Designing a minibinder against the PH domain of Ras GTPase-activating protein 1

The binder covered a stretch of beta strands and adjoining loops on the PH domain of bovine Ras GTPase-activating protein 1, where aromatic and aliphatic side chains lay among charged ones. It was a helical minibinder of 92 residues, and it met this surface mainly with its first and third helices.

Target sequence: NIVKKGYLLKKGKGKRWKNLYFILEGSDAQLIYFESEKRATKPKGLIDLSVCSVYVVHDSLFGRPNCFQIVVQHFSEEHYIFYFAGETPEQAEDWMKGLQAFCN

Starting binder: SEEELKEELLELARRLFRLEKRLDEEDPEELLEEAKEEVKEVRREFKKVIKRLPPSSPLRKEYERKFKRSFRFYDNYIQYLEEALEAEEAEN

The predicted pose of the binder on its target:
């Protein structure tokens, strides 16, 4: 059950932002991502949204607008944070709304 | 004591947390066999630790739920990677 799909910038190591292809899968509350739409048979990563929260990120943190984060509340008592950015405010807002529907 | 058993469970959870970080930061296909072995080992150790807690313990119930969900996530992730590799091999 694919709820949403498309490109989104994801922060990599250091200061790099990667344009990756994401599929929001509603049945398992999962965000699956790939290097590109052409490589959508070879997943690069998977995020379990059911243990996550989604928050807006202020522009000043990375010097870039339209940022948000997914915070993984791992049961090890550690936190892991994924950072994303939309090309436009509308894209970022649309992704956040879609993701929040499956977050705890 | 329950506190000592909780700390053992948390260390196993930290092993899974480190695996999640590696899967994000490295090439998951190159990690596949290591990931399968690590999940298998953590699952085995979890069974040893959890049964030392009373069946009625709220701590036991809490960690059984948390580990069950985590193992399901990794089983699914590993399955995706295996299917991707099988499709790639059939292509070649």
């Amino acid at each position: 059950n694919i709820v949403k799909k498309g490109y989104l910038l994801k922060k990599g190591k250091g200061k790099r932002w990667k344009n990756l292809y994401f599929i929001l899968e509603g049945s398992d509350a999962q965000l699956i991502y790939f290097e590109s739409e052409k490589r959508a048979t070879k997943p690069k990563g998977l995020i379990d949204l059911s243990v996550c929260s989604v928050y807006v990120v202020h522009d000043s943190l990375f010097g870039r607008p339209n940022c948000f984060q997914i915070v993984v509340q791992h049961f090890s008592e550690e936190h892991y944070i994924f950072y994303f950015a939309g090309e436009t405010p509308e894209q970022a807002e649309d992704w956040m709304k879609g993701l929040q529907a499956f977050c705890n | 004591s329950e506190e000592e058993l909780k700390e053992e469970l948390l260390e196993l959870a930290r092993r899974l947390f480190r695996l999640e970080k590696r899967l994000d930061e490295e090439d998951p296909e190159e990690l596949l066999e290591e990931a399968k072995e690590e999940v298998k080992e953590v699952r085995r150790e979890f069974k040893k630790v959890i049964k030392r807690l009373p069946p009625s313990s709220p701590l036991r119930k809490e960690y059984e739920r948390k580990f069950k969900r985590s193992f399901r996530f990794y089983d699914n992730y590993i399955q995706y990677l295996e299917e991707a590799l099988e499709a790639e091999e059939a292509e070649n």

All structures and binding changes described here were computational predictions, not experimental observations. Each candidate was built from, and compared with, the best design at that point, called the parent.

1. The first candidate combined A13V, R14F and R69E. Binder A13 had rested against target F75 and S76, R14 against target S76, and R69 had formed a salt bridge with target D48 and a hydrogen bond with S50. The result was a large predicted loss. No reliable pose emerged, so contacts could not explain it. Placing a carboxylate near target D48 was a plausible cause, but so was crowding the target loop.

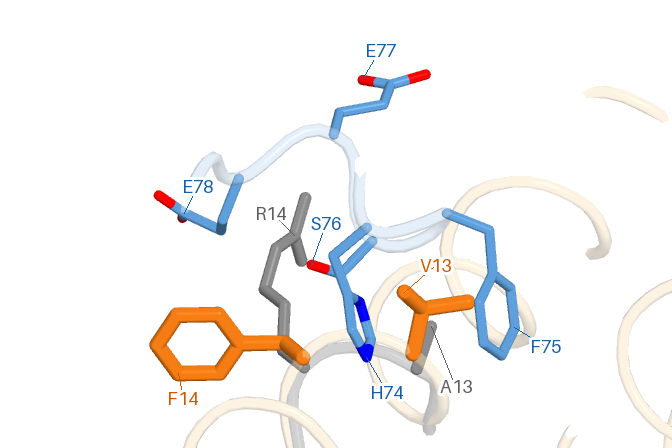
R14F and A13V laid onto the parent's pose near target F75 and S76, with old side chains gray, new ones orange and target residues blue. Here and below, any dashes link polar atoms that lie close in one sampled model; the text goes by what most predictions agree on, which may be fewer bonds.

2. R69Y and S70Y replaced the arginine that had paired with target D48 and a serine lying against target F75. This candidate ranked lower than the starting design and could not be placed with confidence. The neighbouring rings may have been too bulky, or the arginine may have been missed.

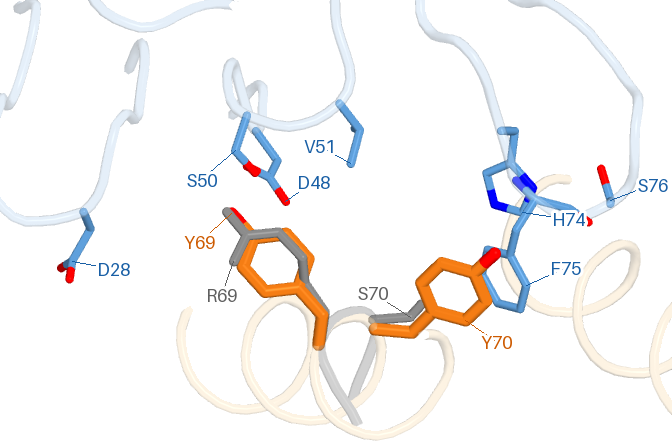
R69Y and S70Y laid onto the parent's pose near target D48, S50 and F75.

3. Next came D24H with Y77L. Binder D24 had made a salt bridge to target K10, hydrogen bonds to target Y33 and Y80, and contact with F82, while binder Y77 had covered target G45 and L46. The pair was predicted to be helpful and became the parent. H24 hydrogen-bonded to target Y33 and the L46 backbone while nestling against Y33, G45, L46 and F82. L77 kept the contact with target L46, and binder L81 reached target P43. A compact polar ring seemed to suit this partly aromatic site, though this candidate alone could not divide the credit.

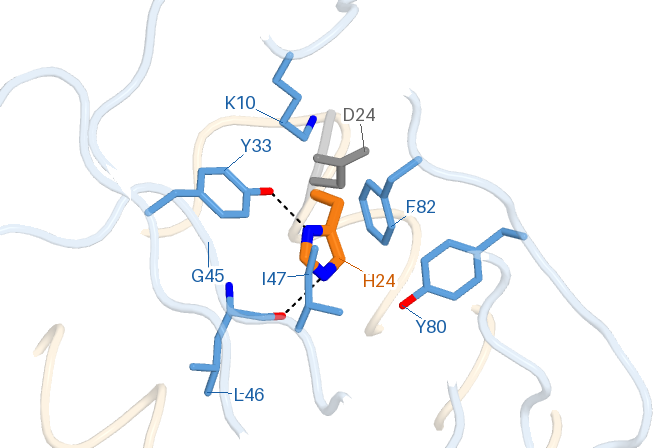
D24H among target K10, Y33, L46, Y80 and F82.

4. F73Y added a hydroxyl to a ring lying across target L46, I47 and D48. It scored above the parent and was carried forward. The tyrosine preserved that packing and added a hydrogen bond to the target L46 backbone, and binder N76 gained one to target Q30. Satisfying an exposed backbone group without giving up ring contact probably accounted for the gain.

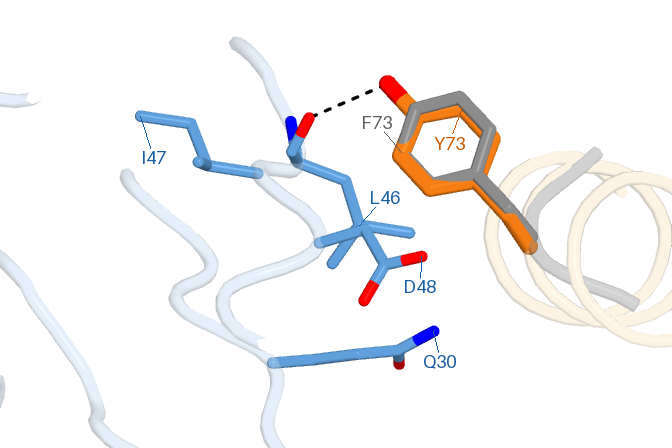
F73Y beside target Q30, L46, I47 and D48.

5. L77M lengthened a side chain that had touched target L46. The replacement was predicted to be harmless but no improvement, so leucine stayed. Methionine also reached target P43 and G45, and the cost of ordering a more flexible chain may have offset that wider contact.

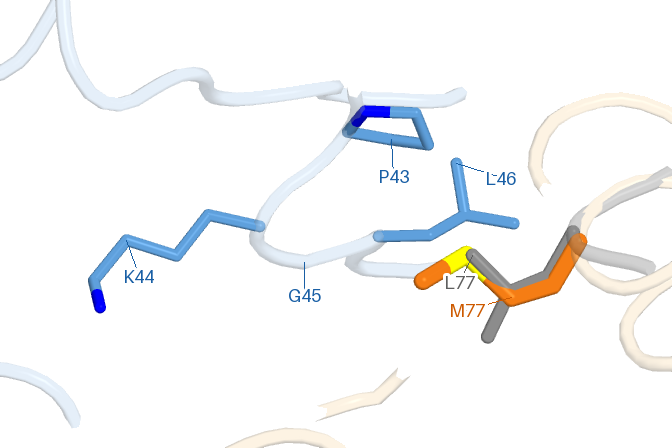
L77M near target P43, G45 and L46.

6. K66Y put a ring where the binder's lysine had leaned on target F75. It was expected to hurt and was dropped. Y66 touched target H74 and F75 and hydrogen-bonded to H74, and other new contacts appeared. However, binder A13 lost its packing against target F75 and S76, and binder L10 lost target E77. The ring may have disturbed the way the first helix sat against this loop.

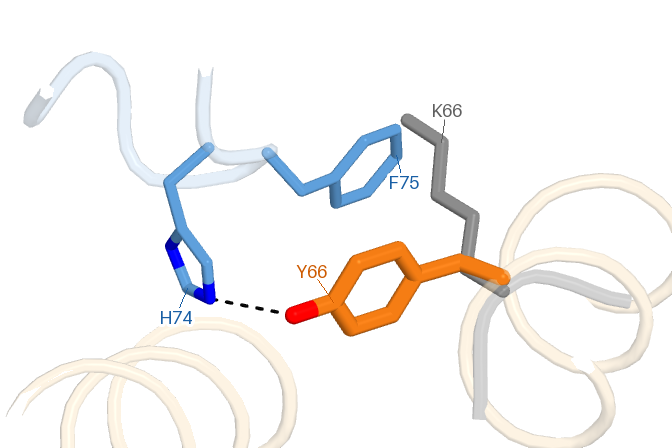
K66Y next to target H74 and F75.

7. E29A and Y73F removed, respectively, a salt bridge to target K42 and the hydroxyl bonded to the target L46 backbone. The candidate ranked about level with the parent, which was retained. A29 only grazed target K42, F73 kept the ring packing, and binder E20 and H24 lost contact with target Y80. Since tyrosine had been favored at position 73 on its own, removing the glutamate may have compensated for its loss.

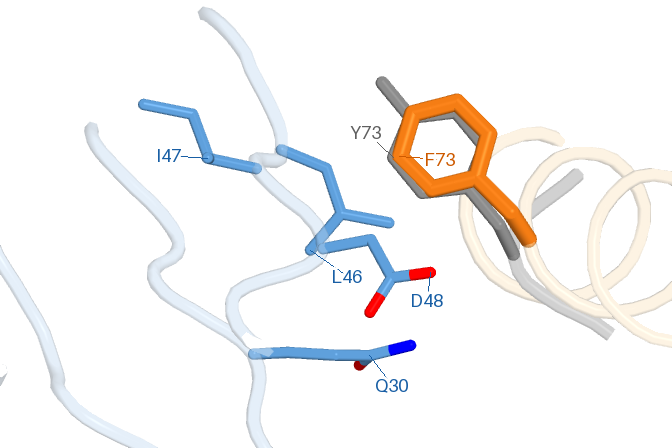
Y73F alongside target L46, I47 and D48.

8. K40R changed a residue on the binder's second helix that had no lasting contact with the target. Predicted binding was essentially unchanged, and the replacement was not kept. Arginine found no steady partner either, as might be expected of a conservative swap away from the interface.

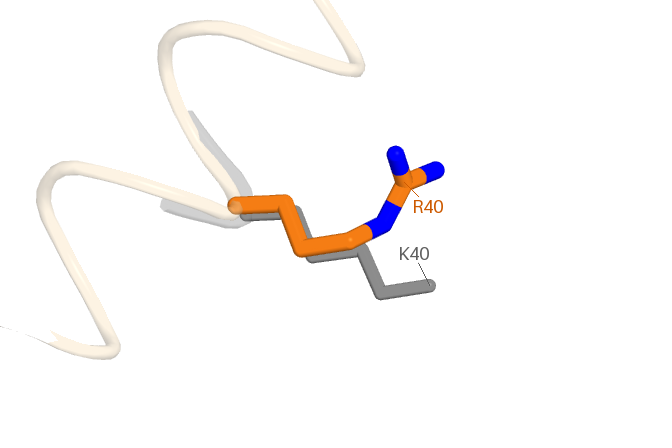
K40R, with no target residue near enough to be drawn.

9. L10Y and H24W enlarged two residues of the first helix. L10 had touched target S76 and E77, and H24 had linked target Y33 to the L46 backbone. This candidate scored far below the parent. Y10 gained a hydrogen bond to target E77. W24 kept the backbone bond but lost the one to target Y33, and lay against target V72, Y80 and F82, while binder S70 came away from target F75. Tryptophan may have been too large for the histidine's site, although L10Y could have shared the blame.

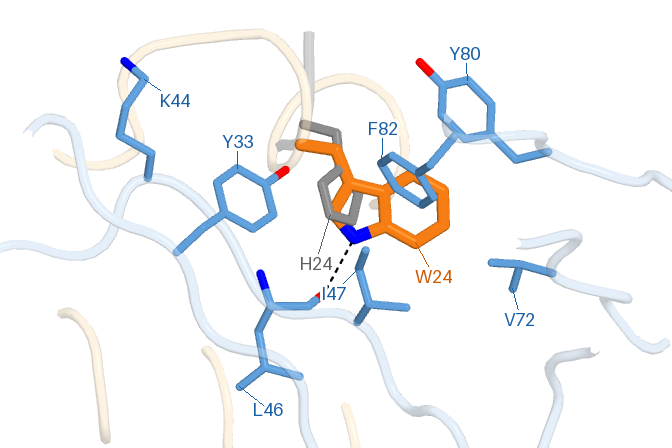
H24W among target Y33, L46, V72, Y80 and F82.

10. F67I took away a binder ring that had met target F75. The predicted effect was neutral, and the parent stood. Isoleucine made no stable target contact, and binder E88 lost its salt bridge to target K42. Binder L16 and F46 now touched target F75, however, suggesting that neighbours could cover for the missing ring.

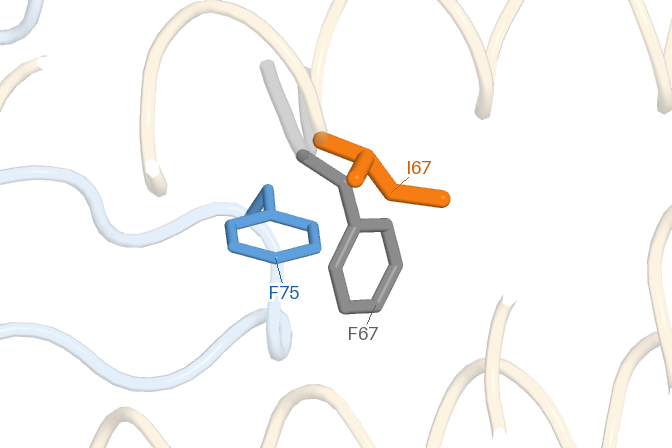
F67I near target F75.

11. R14E, S70Q and L81Y changed residues that had contacted target S76, F75 and P43, respectively. Together they were predicted to be very harmful. Q70 still touched target F75, and Y81 added contact with target K42 and a hydrogen bond to the P43 backbone. But E14 sat close to the like charge of target E78, and binder L10 and A13 both lost target S76. Repulsion loosening the first helix was a reasonable explanation, though none of these replacements was tested alone.

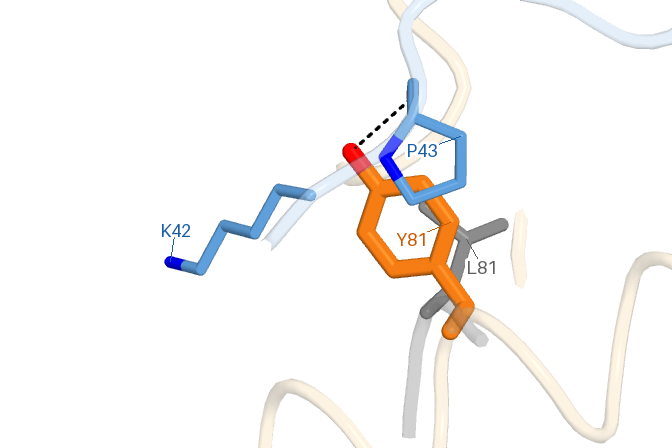
L81Y beside target K42 and P43.

12. H24D restored the original aspartate in place of the histidine bonded to target Y33 and the L46 backbone. The candidate ranked far lower. Aspartate regained the salt bridge to target K10 and still bonded to Y33, but lost the backbone bond and most of the packing. Binder Y73 also lost target I47, and binder N76 its bond to target Q30. This reversal isolated the value of histidine, whose fit apparently outweighed a charge pair.

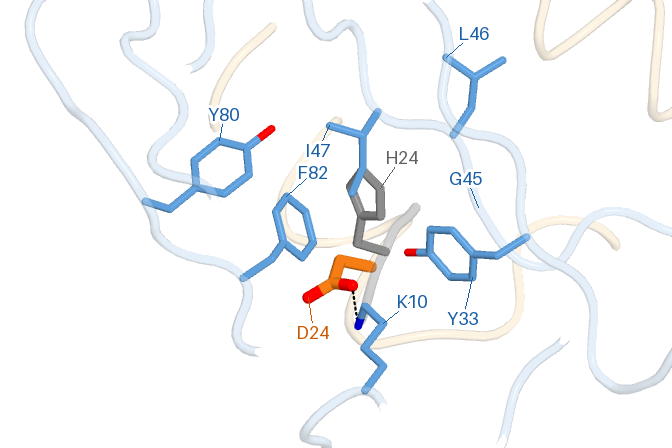
H24D among target K10, Y33, L46 and F82.

13. R69L replaced an arginine that, in this parent, only brushed target D48, S50 and V51. It brought a predicted loss. Leucine had no persistent target contact, and so small a change in contacts explained little. Longer-range attraction to target D48 may have mattered, which would fit the lower ranking of every candidate lacking this arginine.

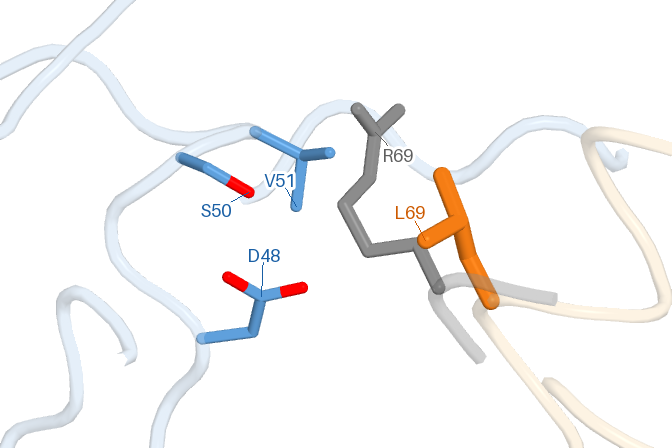
R69L near target D48, S50 and V51.

14. H24Q exchanged the ring seated against target Y33, G45 and L46 for a flexible amide. It scored below the parent. Glutamine touched target Y80 and F82 but made neither of histidine's hydrogen bonds, and binder Y73 again lost target I47. Polar groups alone seemed insufficient without a small, rigid ring to position them.

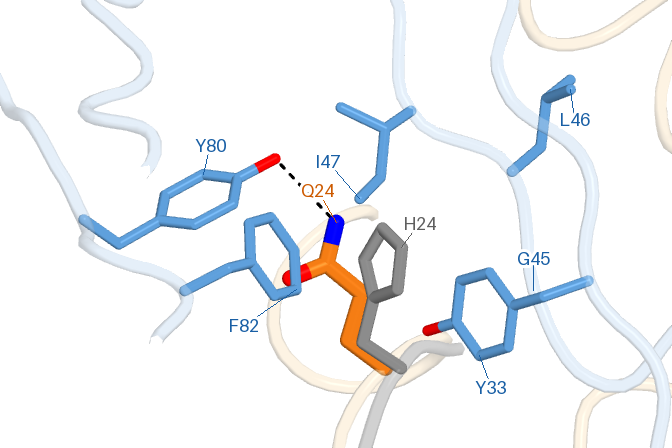
H24Q among target Y33, L46, Y80 and F82.

15. E29M put an uncharged chain in place of the glutamate that had lain against target K42 and formed a salt bridge with it. The replacement was expected to help, and this candidate became the parent. Methionine made only glancing contact with that lysine, so the contacts did not account for the gain. Together with candidate 7, it suggested that this salt bridge did not repay the cost of holding a charge there.

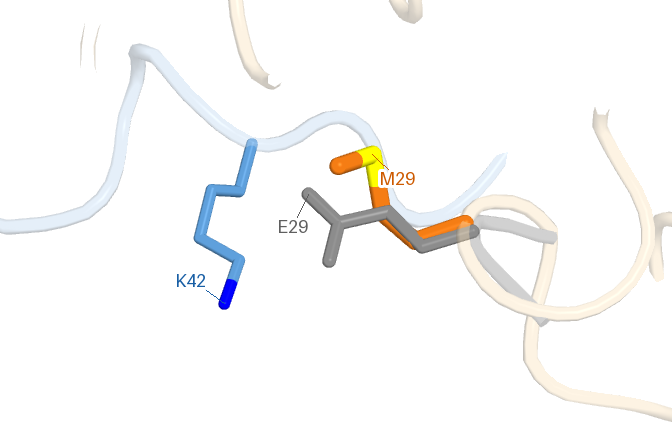
E29M next to target K42.

16. R18E, E20M and F67Y came together. R18 had lacked a steady target partner, E20 had hydrogen-bonded to target Y80, and F67 had rested on target F75. The combination gave a predicted gain and was kept. E18 stayed clear of the target, M20 lay against target Y80, and Y67 still met target F75, while binder A84 lost contact with target K42. Methionine against an aromatic ring was a plausible contributor, but the three effects could not be separated.

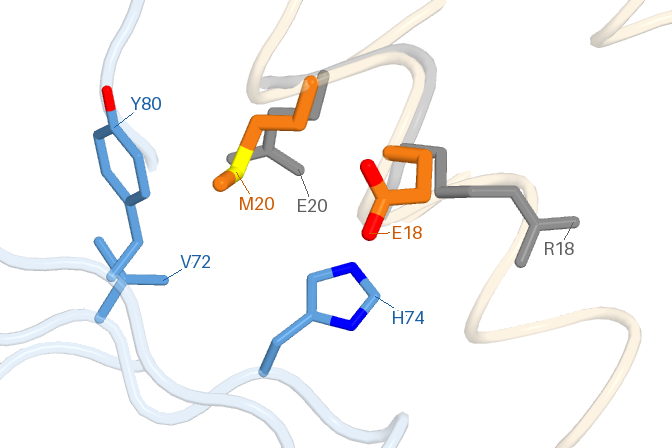
E20M and R18E, shown with target V72, H74 and Y80.

Candidate 16 was the best design overall, carrying R18E, E20M, D24H, E29M, F67Y, F73Y and Y77L. It ranked far higher than the starting binder, and its interface was predicted with confidence.

Final binder: SEEELKEELLELARRLFELMKRLHEEDPMELLEEAKEEVKEVRREFKKVIKRLPPSSPLRKEYERKYKRSFRYYDNLIQYLEEALEAEEAEN

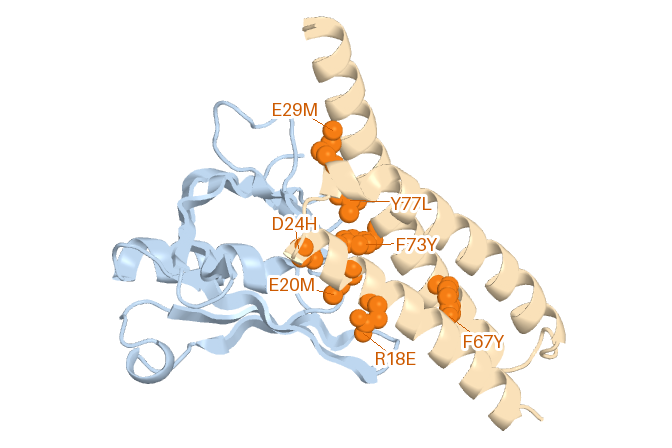
The final complex, with the target pale blue, the binder pale orange and the side chains that differ from the start as orange spheres.

Against this target, the predictions most clearly favored rings that both packed against the strands and hydrogen-bonded to the target L46 backbone: histidine at binder position 24, which also bonded to target Y33, and tyrosine at 73. They preferred arginine at binder position 69, facing target D48, and methionine over glutamate at 29. Around these, binder L10, A13, Y63, K66, Y67 and S70 surrounded the target's F75 and S76 loop, while binder F17, M20 and K21 covered target Y80, although most of these were never tested singly. Binder position 77 accepted leucine or methionine, and 67 tolerated an aliphatic side chain as well as an aromatic one.

The predictions disfavored aspartate or glutamine at binder position 24, tyrosine at 66 and removal of the arginine at 69. With less certainty, because they came with other replacements, they also argued against tryptophan at 24, larger side chains at 10, 13 and 70, and an acid at 14 near target E78. Extra contacts or salt bridges did not by themselves improve predicted binding, particularly when existing packing was lost in exchange.